Researcher: The target is a helix-hairpin-helix DNA-binding motif class 1 domain-containing protein from Thioalkalivibrio: MALGLSLGSPVTAGEQVPVNVNSAPLEELVTLSNVGEVTARAILEHREEHGDFESVQALTEVSGIGERTVEMNLDRIELE

The starting antibody Fv, numbered sequentially along each chain, is: VH: EVTLKESGPALVKPTQTLTLTCTFSGFSLATGKGGGGWIRQPPGKALEWLANIYRNDRKAYNPSLKNRLTISKDTSKNQVVLTMTNMDPVDTATYYCARIRLETFDVWGQGTMVTVSS VL: DIQMTQSPSSLSASVGDRVTITCLASEDILSFLAWYQQKPGKAPKLLIYAADDLQSGVPSRFSGSGSGTDYTLTISSLQPEDFATYYCQQSFREPPTFGGGTKVEIK

Predicted structure:
């Protein structure tokens, strides 16, 4: 996490907190940009149907998540 | 048809550790889409969530129980297990296991009454 | 923790009546709300998930509505078998929390 870990780069509200998309509860998933209740539920459905996401780009397999949404959240998305 | 059955002691003395086992039938914890959870209900009172274990082995615990809880699953026996340490008379309740899917408890066991007394 | 406040705590109604039970969350739960029915001496049974989705096998006289902090369970025509206690439960924030219950008695 380059943001939020370096001197002089304090964490601001919500946008710097990492989110593990394979283990995060709903309350954390909805903090991702462009991810509301419908998309967060779709992430959970994917985890149940297909198991863990194996790459950040695999998030685009979720309905409602395109390349832009992944790019907007790139610094926050974790798989482990 | 998916069914769940709780097993464990009906009577526990204060300070002892409670171990409850939930056996799943008609659903595989190894390959199925879902996990397990535990909820308790003191006599005449509301439901209280205790712990979940998800399909990917992620665990979540009720923080008010101060690290007294451990949840695990044994996929070879198709079981979810809850341990609760330092039992007290206020922990007297019916304990339910349930299957968790998409953050809801869609199938419940019949429940097992646990009484904590000297 | 998110507090779930159910009202009323109990009610009595006649067969055929429309019954409404409300659930108020202490903060927005984004429709991550379930309704359960529990008959005396029995385990709870899931009725409604995601605020308004009917669980398979549940009679269509049950419906859910609401958003944000305010949610409602409606029984459109109360039947004798609907004598039970009803619980709402939020699943948005850990720990998931239940309302205090609404006991429905049939006259």
């Amino acid at each position: 996490m380059a943001l939020g870990l370096s001197l002089g780069s304090p964490v601001t509200a919500g946008e710097q907190v990492p989110v593990n998309v394979n283990s995060a509860p709903l309350e954390e998933l909805v903090t991702l940009s462009n991810v509301g209740e419908v998309t967060a539920r779709a992430i959970l459905e994917h985890r149940e149907e297909h198991g863990d996401f194996e790459s950040v780009q695999a998030l685009t397999e979720v309905s409602g998540i395109g390349e832009r949404t992944v790019e907007m959240n790139l610094d926050r998305i974790e798989l482990e | 048809e998916v069914t769940l059955k709780e097993s464990g002691p009906a009577l526990v003395k204060p300070t002892q550790t409670l171990t409850l086992t939930c056996t799943f039938s008609g659903f595989s914890l190894a390959t199925g889409k879902g996990g397990g959870g535990w909820i308790r209900q003191p006599p005449g009172k509301a439901l209280e969530w205790l712990a979940n274990i998800y399909r990917n082995d992620r665990k979540a615990y009720n923080p008010s129980l101060k690290n007294r809880l451990t949840i695990s699953k044994d996929t070879s026996k198709n079981q979810v297990v809850l341990t609760m340490t330092n039992m007290d008379p206020v922990d007297t309740a019916t304990y339910y296991c349930a299957r968790i899917r998409l953050e809801t408890f869609d199938v419940w066991g019949q429940g097992t009454m646990v009484t904590v007394s000297s | 923790d998110i507090q779930m406040t159910q009202s009323p705590s109990s009610l009595s109604a006649s067969v055929g009546d429309r019954v409404t039970i409300t659930c108020l969350a202490s903060e927005d739960i984004l429709s991550f709300l379930a309704w359960y029915q529990q008959k005396p001496g029995k385990a709870p049974k899931l009725l409604i998930y995601a605020a308004d989705d009917l669980q398979s096998g549940v009679p269509s006289r049950f419906s859910g509505s609401g958003s944000g902090t305010d949610y409602t369970l409606t029984i459109s025509s109360l039947q004798p078998e609907d004598f039970a206690t009803y619980y709402c439960q939020q699943s948005f924030r850990e720990p998931p929390t239940f309302g205090g219950g609404t006991k429905v008695e049939i006259k």

Modeller: All structures and binding outcomes here are computed predictions, not measurements.

Researcher: Does light Arg93→Lys leave binding intact?

Modeller: Yes, predicted binding is essentially untouched. In CDR-L3, either long, positive side chain rests against target Glu27. The starting design remains the reference.

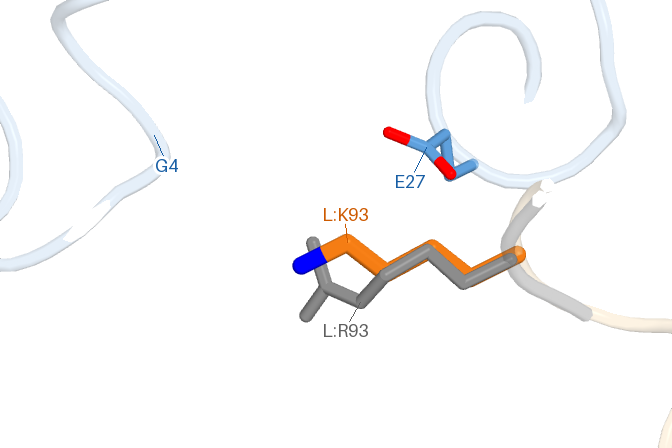
Light Arg93→Lys with target Gly4 and Glu27, the old binder overlaid on the new pose, with the old side chain gray, the new orange and target residues blue. The close-ups each come from a single predicted structure, whose polar contacts are dashed; the text counts only contacts that most of the models share.

Researcher: Does heavy Lys33→Gly weaken or strengthen the grip?

Modeller: It strengthens the modelled grip and becomes the reference. This CDR-H1 lysine lies against target Glu48 and forms a salt bridge with Glu49, whereas glycine only grazes Glu48. Meanwhile, heavy Arg55 moves its hydrogen bond from the backbone of target Glu48 to that of Asn22 and pairs with Asp52, though it nears the positive Arg47. Glycine may let the loops settle better, outweighing the lost bridge.

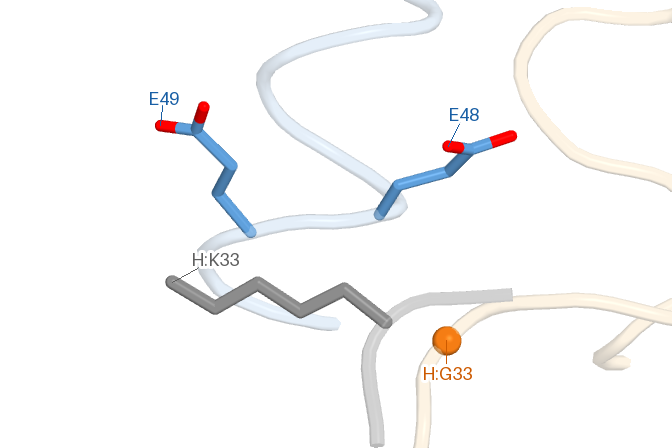
Heavy Lys33→Gly with target Glu48 and Glu49.

Researcher: Against this new reference, would light Arg93→Lys raise or lower binding?

Modeller: Neither, by prediction, so the reference stays. Arginine now has a salt bridge to target Glu27, and lysine keeps only the packing, which suggests the bridge adds little.

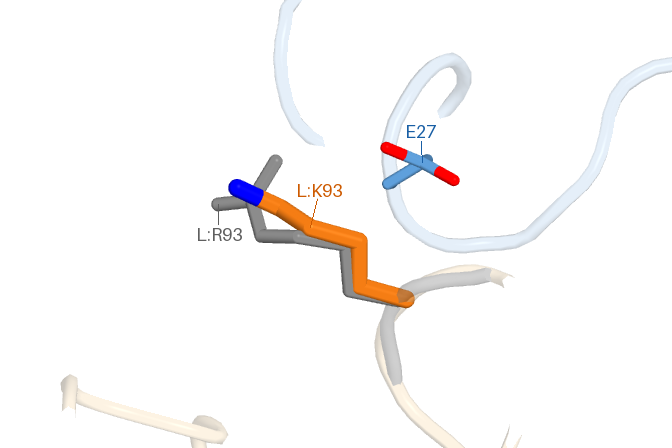
Light Arg93→Lys with target Glu27.

Researcher: Does binding hold up under light Ser31→Asn?

Modeller: Yes, and it is predicted to improve. Serine in CDR-L1 scarcely reaches target Glu37, while asparagine sits against it and forms a hydrogen bond. The longer amide probably spans the gap better. This variant becomes the reference.

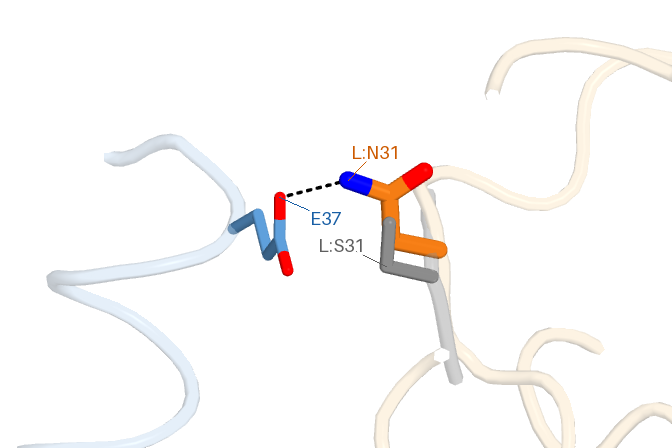
Light Ser31→Asn with target Glu37.

Researcher: Does light Ser91→Tyr + Arg93→Lys + Pro96→Tyr loosen or tighten the grip?

Modeller: It tightens the computed grip, and all three CDR-L3 mutations enter the reference. Light Tyr91 packs against target Leu26, which serine only brushes. Light Lys93 again gives up the bridge to target Glu27, and light Tyr96 just reaches target Pro25. Heavy Arg55 also returns to the backbone of target Glu48. Covering the hydrophobic leucine is a plausible benefit, but no mutation can be credited alone.

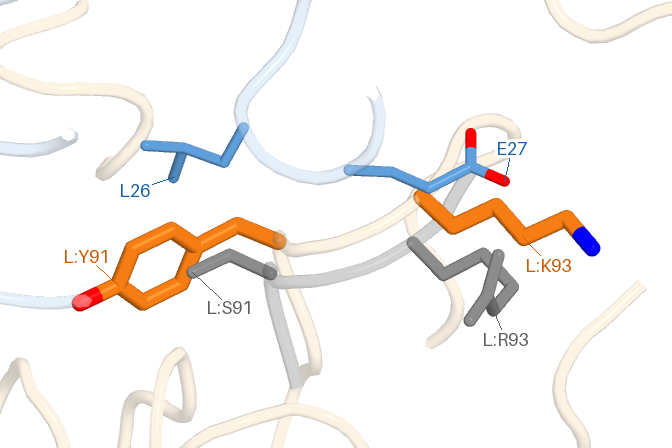
Light Ser91→Tyr + Arg93→Lys with target Leu26 and Glu27.

Researcher: Would light Glu94→Asp be expected to raise or lower binding?

Modeller: Lower it, the prediction says, so glutamate stays. This CDR-L3 residue loses its faint contact with target Pro25, and heavy Asn56 stops packing against target Asp52. Since the charge is the same, the shorter reach may be responsible.

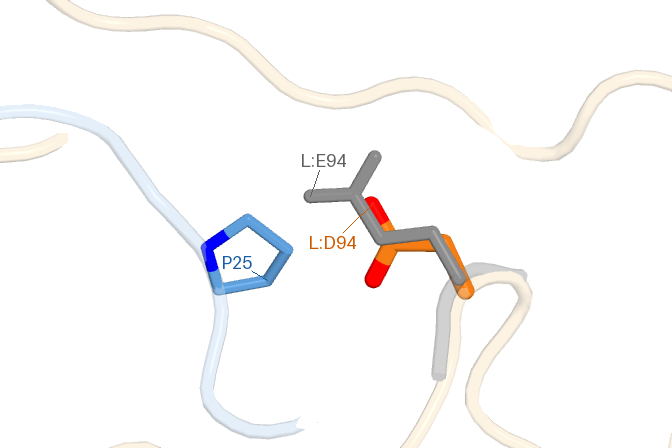
Light Glu94→Asp with target Pro25.

Researcher: Does heavy Gly34→Lys leave binding intact?

Modeller: No, it impairs predicted binding and is dropped. Glycine in CDR-H1 hardly meets target Glu48, and lysine gains a salt bridge there. But heavy Arg55 changes partners, and heavy Asn56 loses its hydrogen bond and packing with target Asp52. That rearrangement may cost more than an exposed charge pair returns.

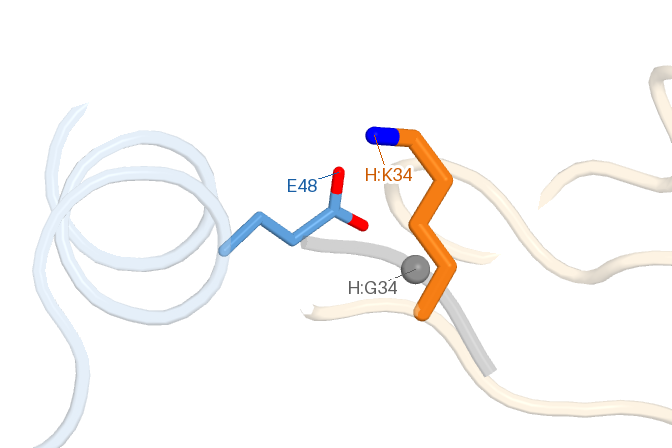
Heavy Gly34→Lys with target Glu48.

Researcher: Does light Tyr91→Trp weaken or strengthen the grip?

Modeller: It weakens it in the model, so tyrosine stays. Both rings lie against target Leu26, and the contacts do not explain the difference.

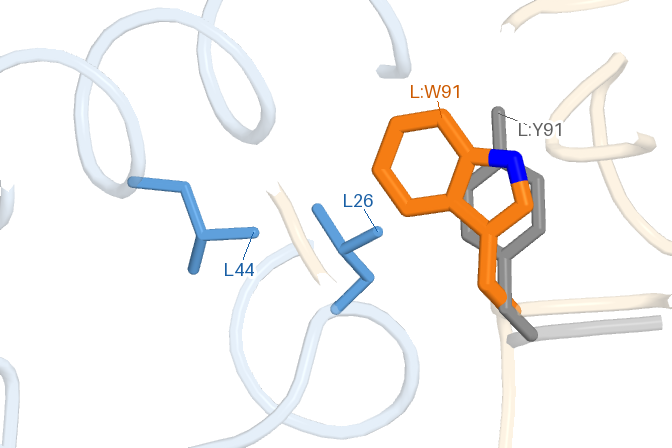
Light Tyr91→Trp with target Leu26 and Leu44.

Researcher: Relative to the reference, would heavy Arg55→Asn raise or lower binding?

Modeller: Neither; expected binding is about the same. Arginine in CDR-H2 rests on target Gly51 and hydrogen-bonds to the Glu48 backbone, while asparagine bonds to the backbone of target Arg47. One backbone bond seems to substitute for another. The reference keeps arginine.

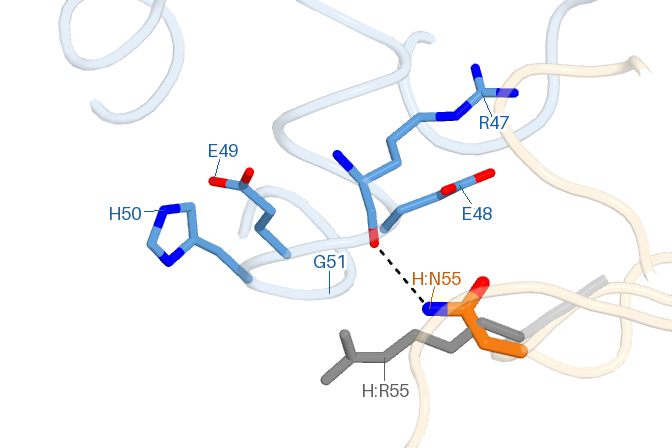
Heavy Arg55→Asn with target Arg47 through Gly51.

Researcher: Is binding preserved with heavy Gly34→Lys + light Leu30→Lys + light Tyr91→Ile?

Modeller: No, it is predicted to suffer, and none is kept. Heavy Lys34 merely grazes target Glu48 this time. Light residue 30 in CDR-L1 leaves target Val30 for Glu37, light Ile91 hardly reaches target Leu26, and light Asp53 loses its salt bridge to target Arg41. Reduced hydrophobic packing is a likely cause, though the effects cannot be separated.

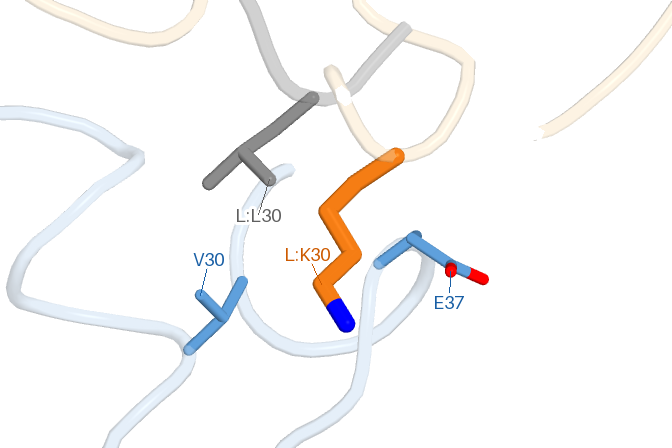
Light Leu30→Lys with target Val30 and Glu37.

Researcher: Does heavy Leu102→Ile loosen or tighten the grip?

Modeller: Neither, the modelled grip is essentially unchanged, and leucine stays. Both isomers in CDR-H3 pack against target Leu44 and Glu45 and keep a hydrogen bond from their backbone to target Glu48. Isoleucine shifts some packing from target Glu48 to Arg41, apparently an even trade along the helix.

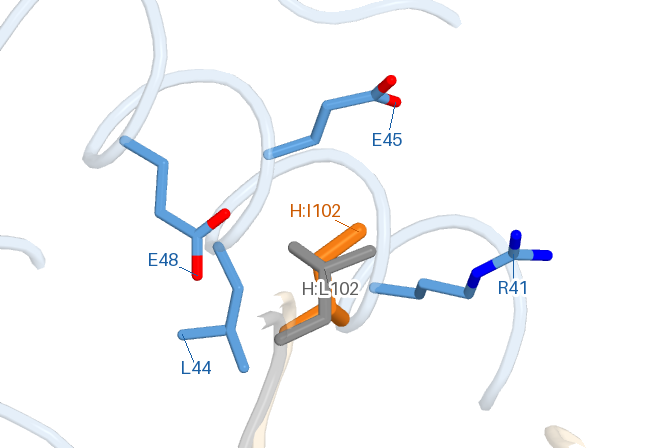
Heavy Leu102→Ile with target Arg41, Leu44, Glu45 and Glu48.

Researcher: Would light Lys93→Tyr raise or lower binding?

Modeller: It lowers predicted binding sharply, so lysine stays. Both residues contact target Glu27, but heavy Arg55 and Asn56 lose their packing on target Gly51 and Asp52. Since arginine and lysine perform alike here, a flexible, positive side chain may suit the nearby glutamate better than a neutral ring.

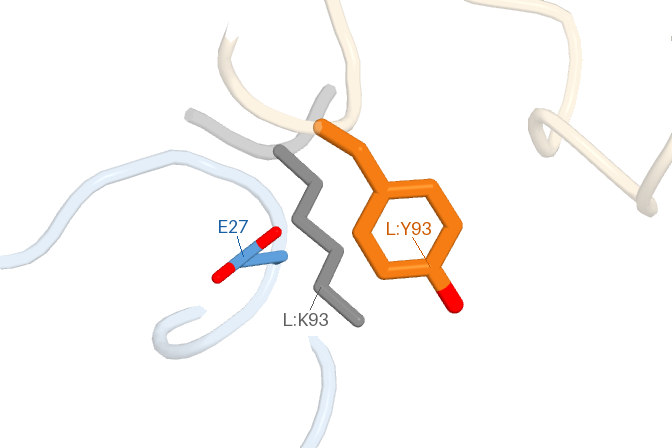
Light Lys93→Tyr with target Glu27.

Researcher: Does heavy Leu102→Arg leave binding intact?

Modeller: No, it severely impairs computed binding and is dropped. The backbone bond to target Glu48 survives, but the packing on Leu44, Glu45 and Glu48 disappears. Light Phe92 also loses its backbone bond to target Glu27. Despite the surrounding acids, this spot seems to need a compact hydrophobic side chain.

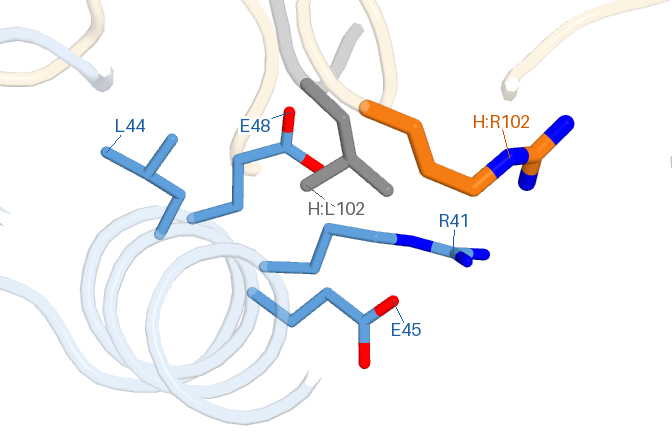
Heavy Leu102→Arg with target Arg41, Leu44, Glu45 and Glu48.

Researcher: Does heavy Arg55→Tyr + light Leu30→Gln + light Asn31→Asp weaken or strengthen the grip?

Modeller: It greatly weakens the predicted grip, so the reference stands. Heavy Tyr55 trades the bond to target Glu48 for one to Asp52 and lies against Arg47, Gly51 and Asp52. Light Gln30 only skims target Val30, and light Asp31 loses contact with target Glu37, perhaps through charge repulsion. The CDR-L1 losses may dominate, but this variant does not isolate them.

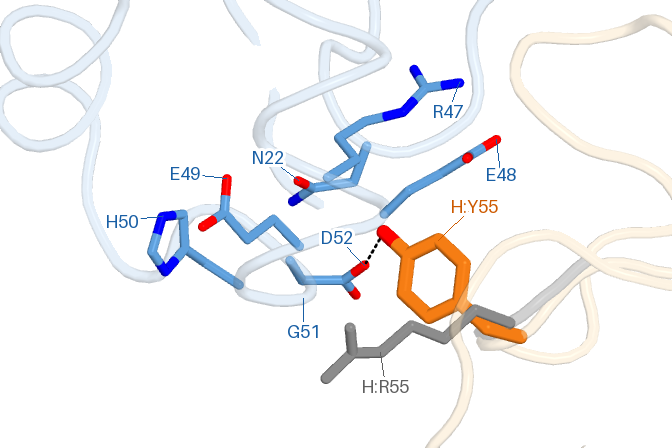
Heavy Arg55→Tyr with target Asn22 and Arg47 through Asp52.

Researcher: Would light Leu30→Phe + Asn31→Gly + Tyr96→Trp raise or lower binding?

Modeller: A large drop is expected, and none carries forward. Light Phe30 leaves target Val30, light Gly31 retains only a trace of contact with target Glu37, and light Trp96 has no steady partner. Heavy Arg55 and Asn56 also lose hydrogen bonds. The losses are too widespread to assign to one mutation.

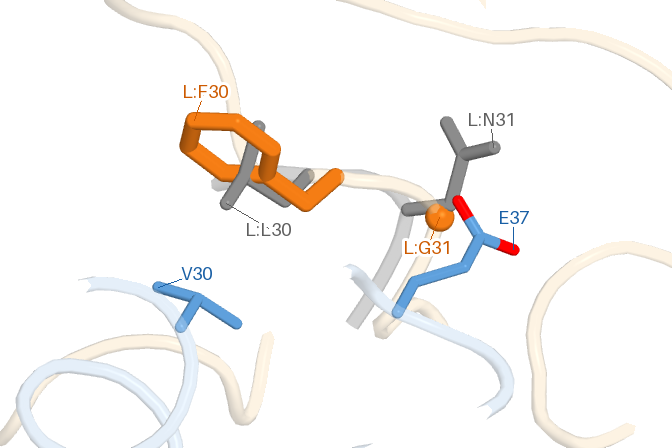
Light Leu30→Phe + Asn31→Gly with target Val30 and Glu37.

Researcher: Does binding hold up under light Phe92→Tyr?

Modeller: No, modelled binding falls steeply, so phenylalanine stays. In CDR-L3 it covers target Leu26, Glu27 and Val30 and makes a backbone-to-backbone hydrogen bond with Glu27. Tyrosine keeps only the Glu27 packing, and heavy Arg55 and Asn56 lose contacts too, although light Phe32 picks up target Val30. The added hydroxyl probably fits poorly against this hydrophobic patch.

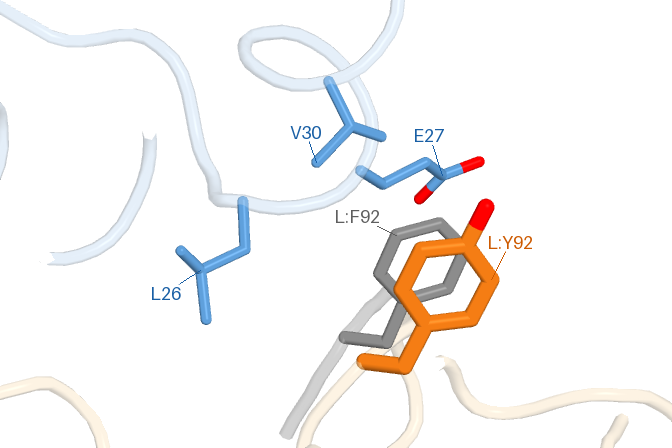
Light Phe92→Tyr with target Leu26, Glu27 and Val30.

Researcher: Which variant ranks best overall?

Modeller: The one carrying heavy Lys33→Gly and light Ser31→Asn + Ser91→Tyr + Arg93→Lys + Pro96→Tyr. Its interface is confidently modelled, and its predicted binding is far better than the starting design's. Its sequence is: VH: EVTLKESGPALVKPTQTLTLTCTFSGFSLATGGGGGGWIRQPPGKALEWLANIYRNDRKAYNPSLKNRLTISKDTSKNQVVLTMTNMDPVDTATYYCARIRLETFDVWGQGTMVTVSS VL: DIQMTQSPSSLSASVGDRVTITCLASEDILNFLAWYQQKPGKAPKLLIYAADDLQSGVPSRFSGSGSGTDYTLTISSLQPEDFATYYCQQYFKEPYTFGGGTKVEIK

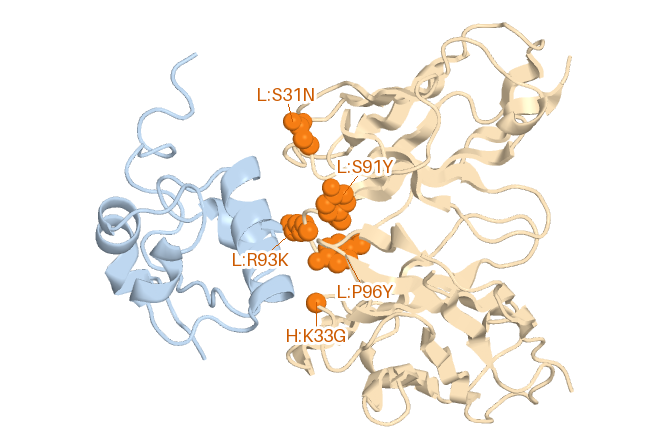
The whole final complex, with the target pale blue, the binder pale orange and side chains that differ from the start as orange spheres.

Researcher: What does this target want from a binder?

Modeller: The predictions favor close-fitting hydrophobic cover in two places. Light Leu30, Phe32, Tyr91 and Phe92 cover target Leu26 and Val30, while leucine or isoleucine at heavy 102 lies along the helix at target Leu44 and Glu45.

Around these, they favor polar partners: asparagine at light 31 for target Glu37, lysine or arginine at light 93 for target Glu27, and glutamate over aspartate at light 94. Light Asp53 pairs with target Arg41. Heavy residues 55, 56 and 58 hydrogen-bond to the target backbone, with arginine or asparagine serving at 55.

They favor glycine over lysine at heavy 33 and 34, even where lysine offers a salt bridge, and they disfavor tryptophan at light 91. The single mutations with the largest predicted costs put tyrosine at light 92 or 93, or arginine at heavy 102.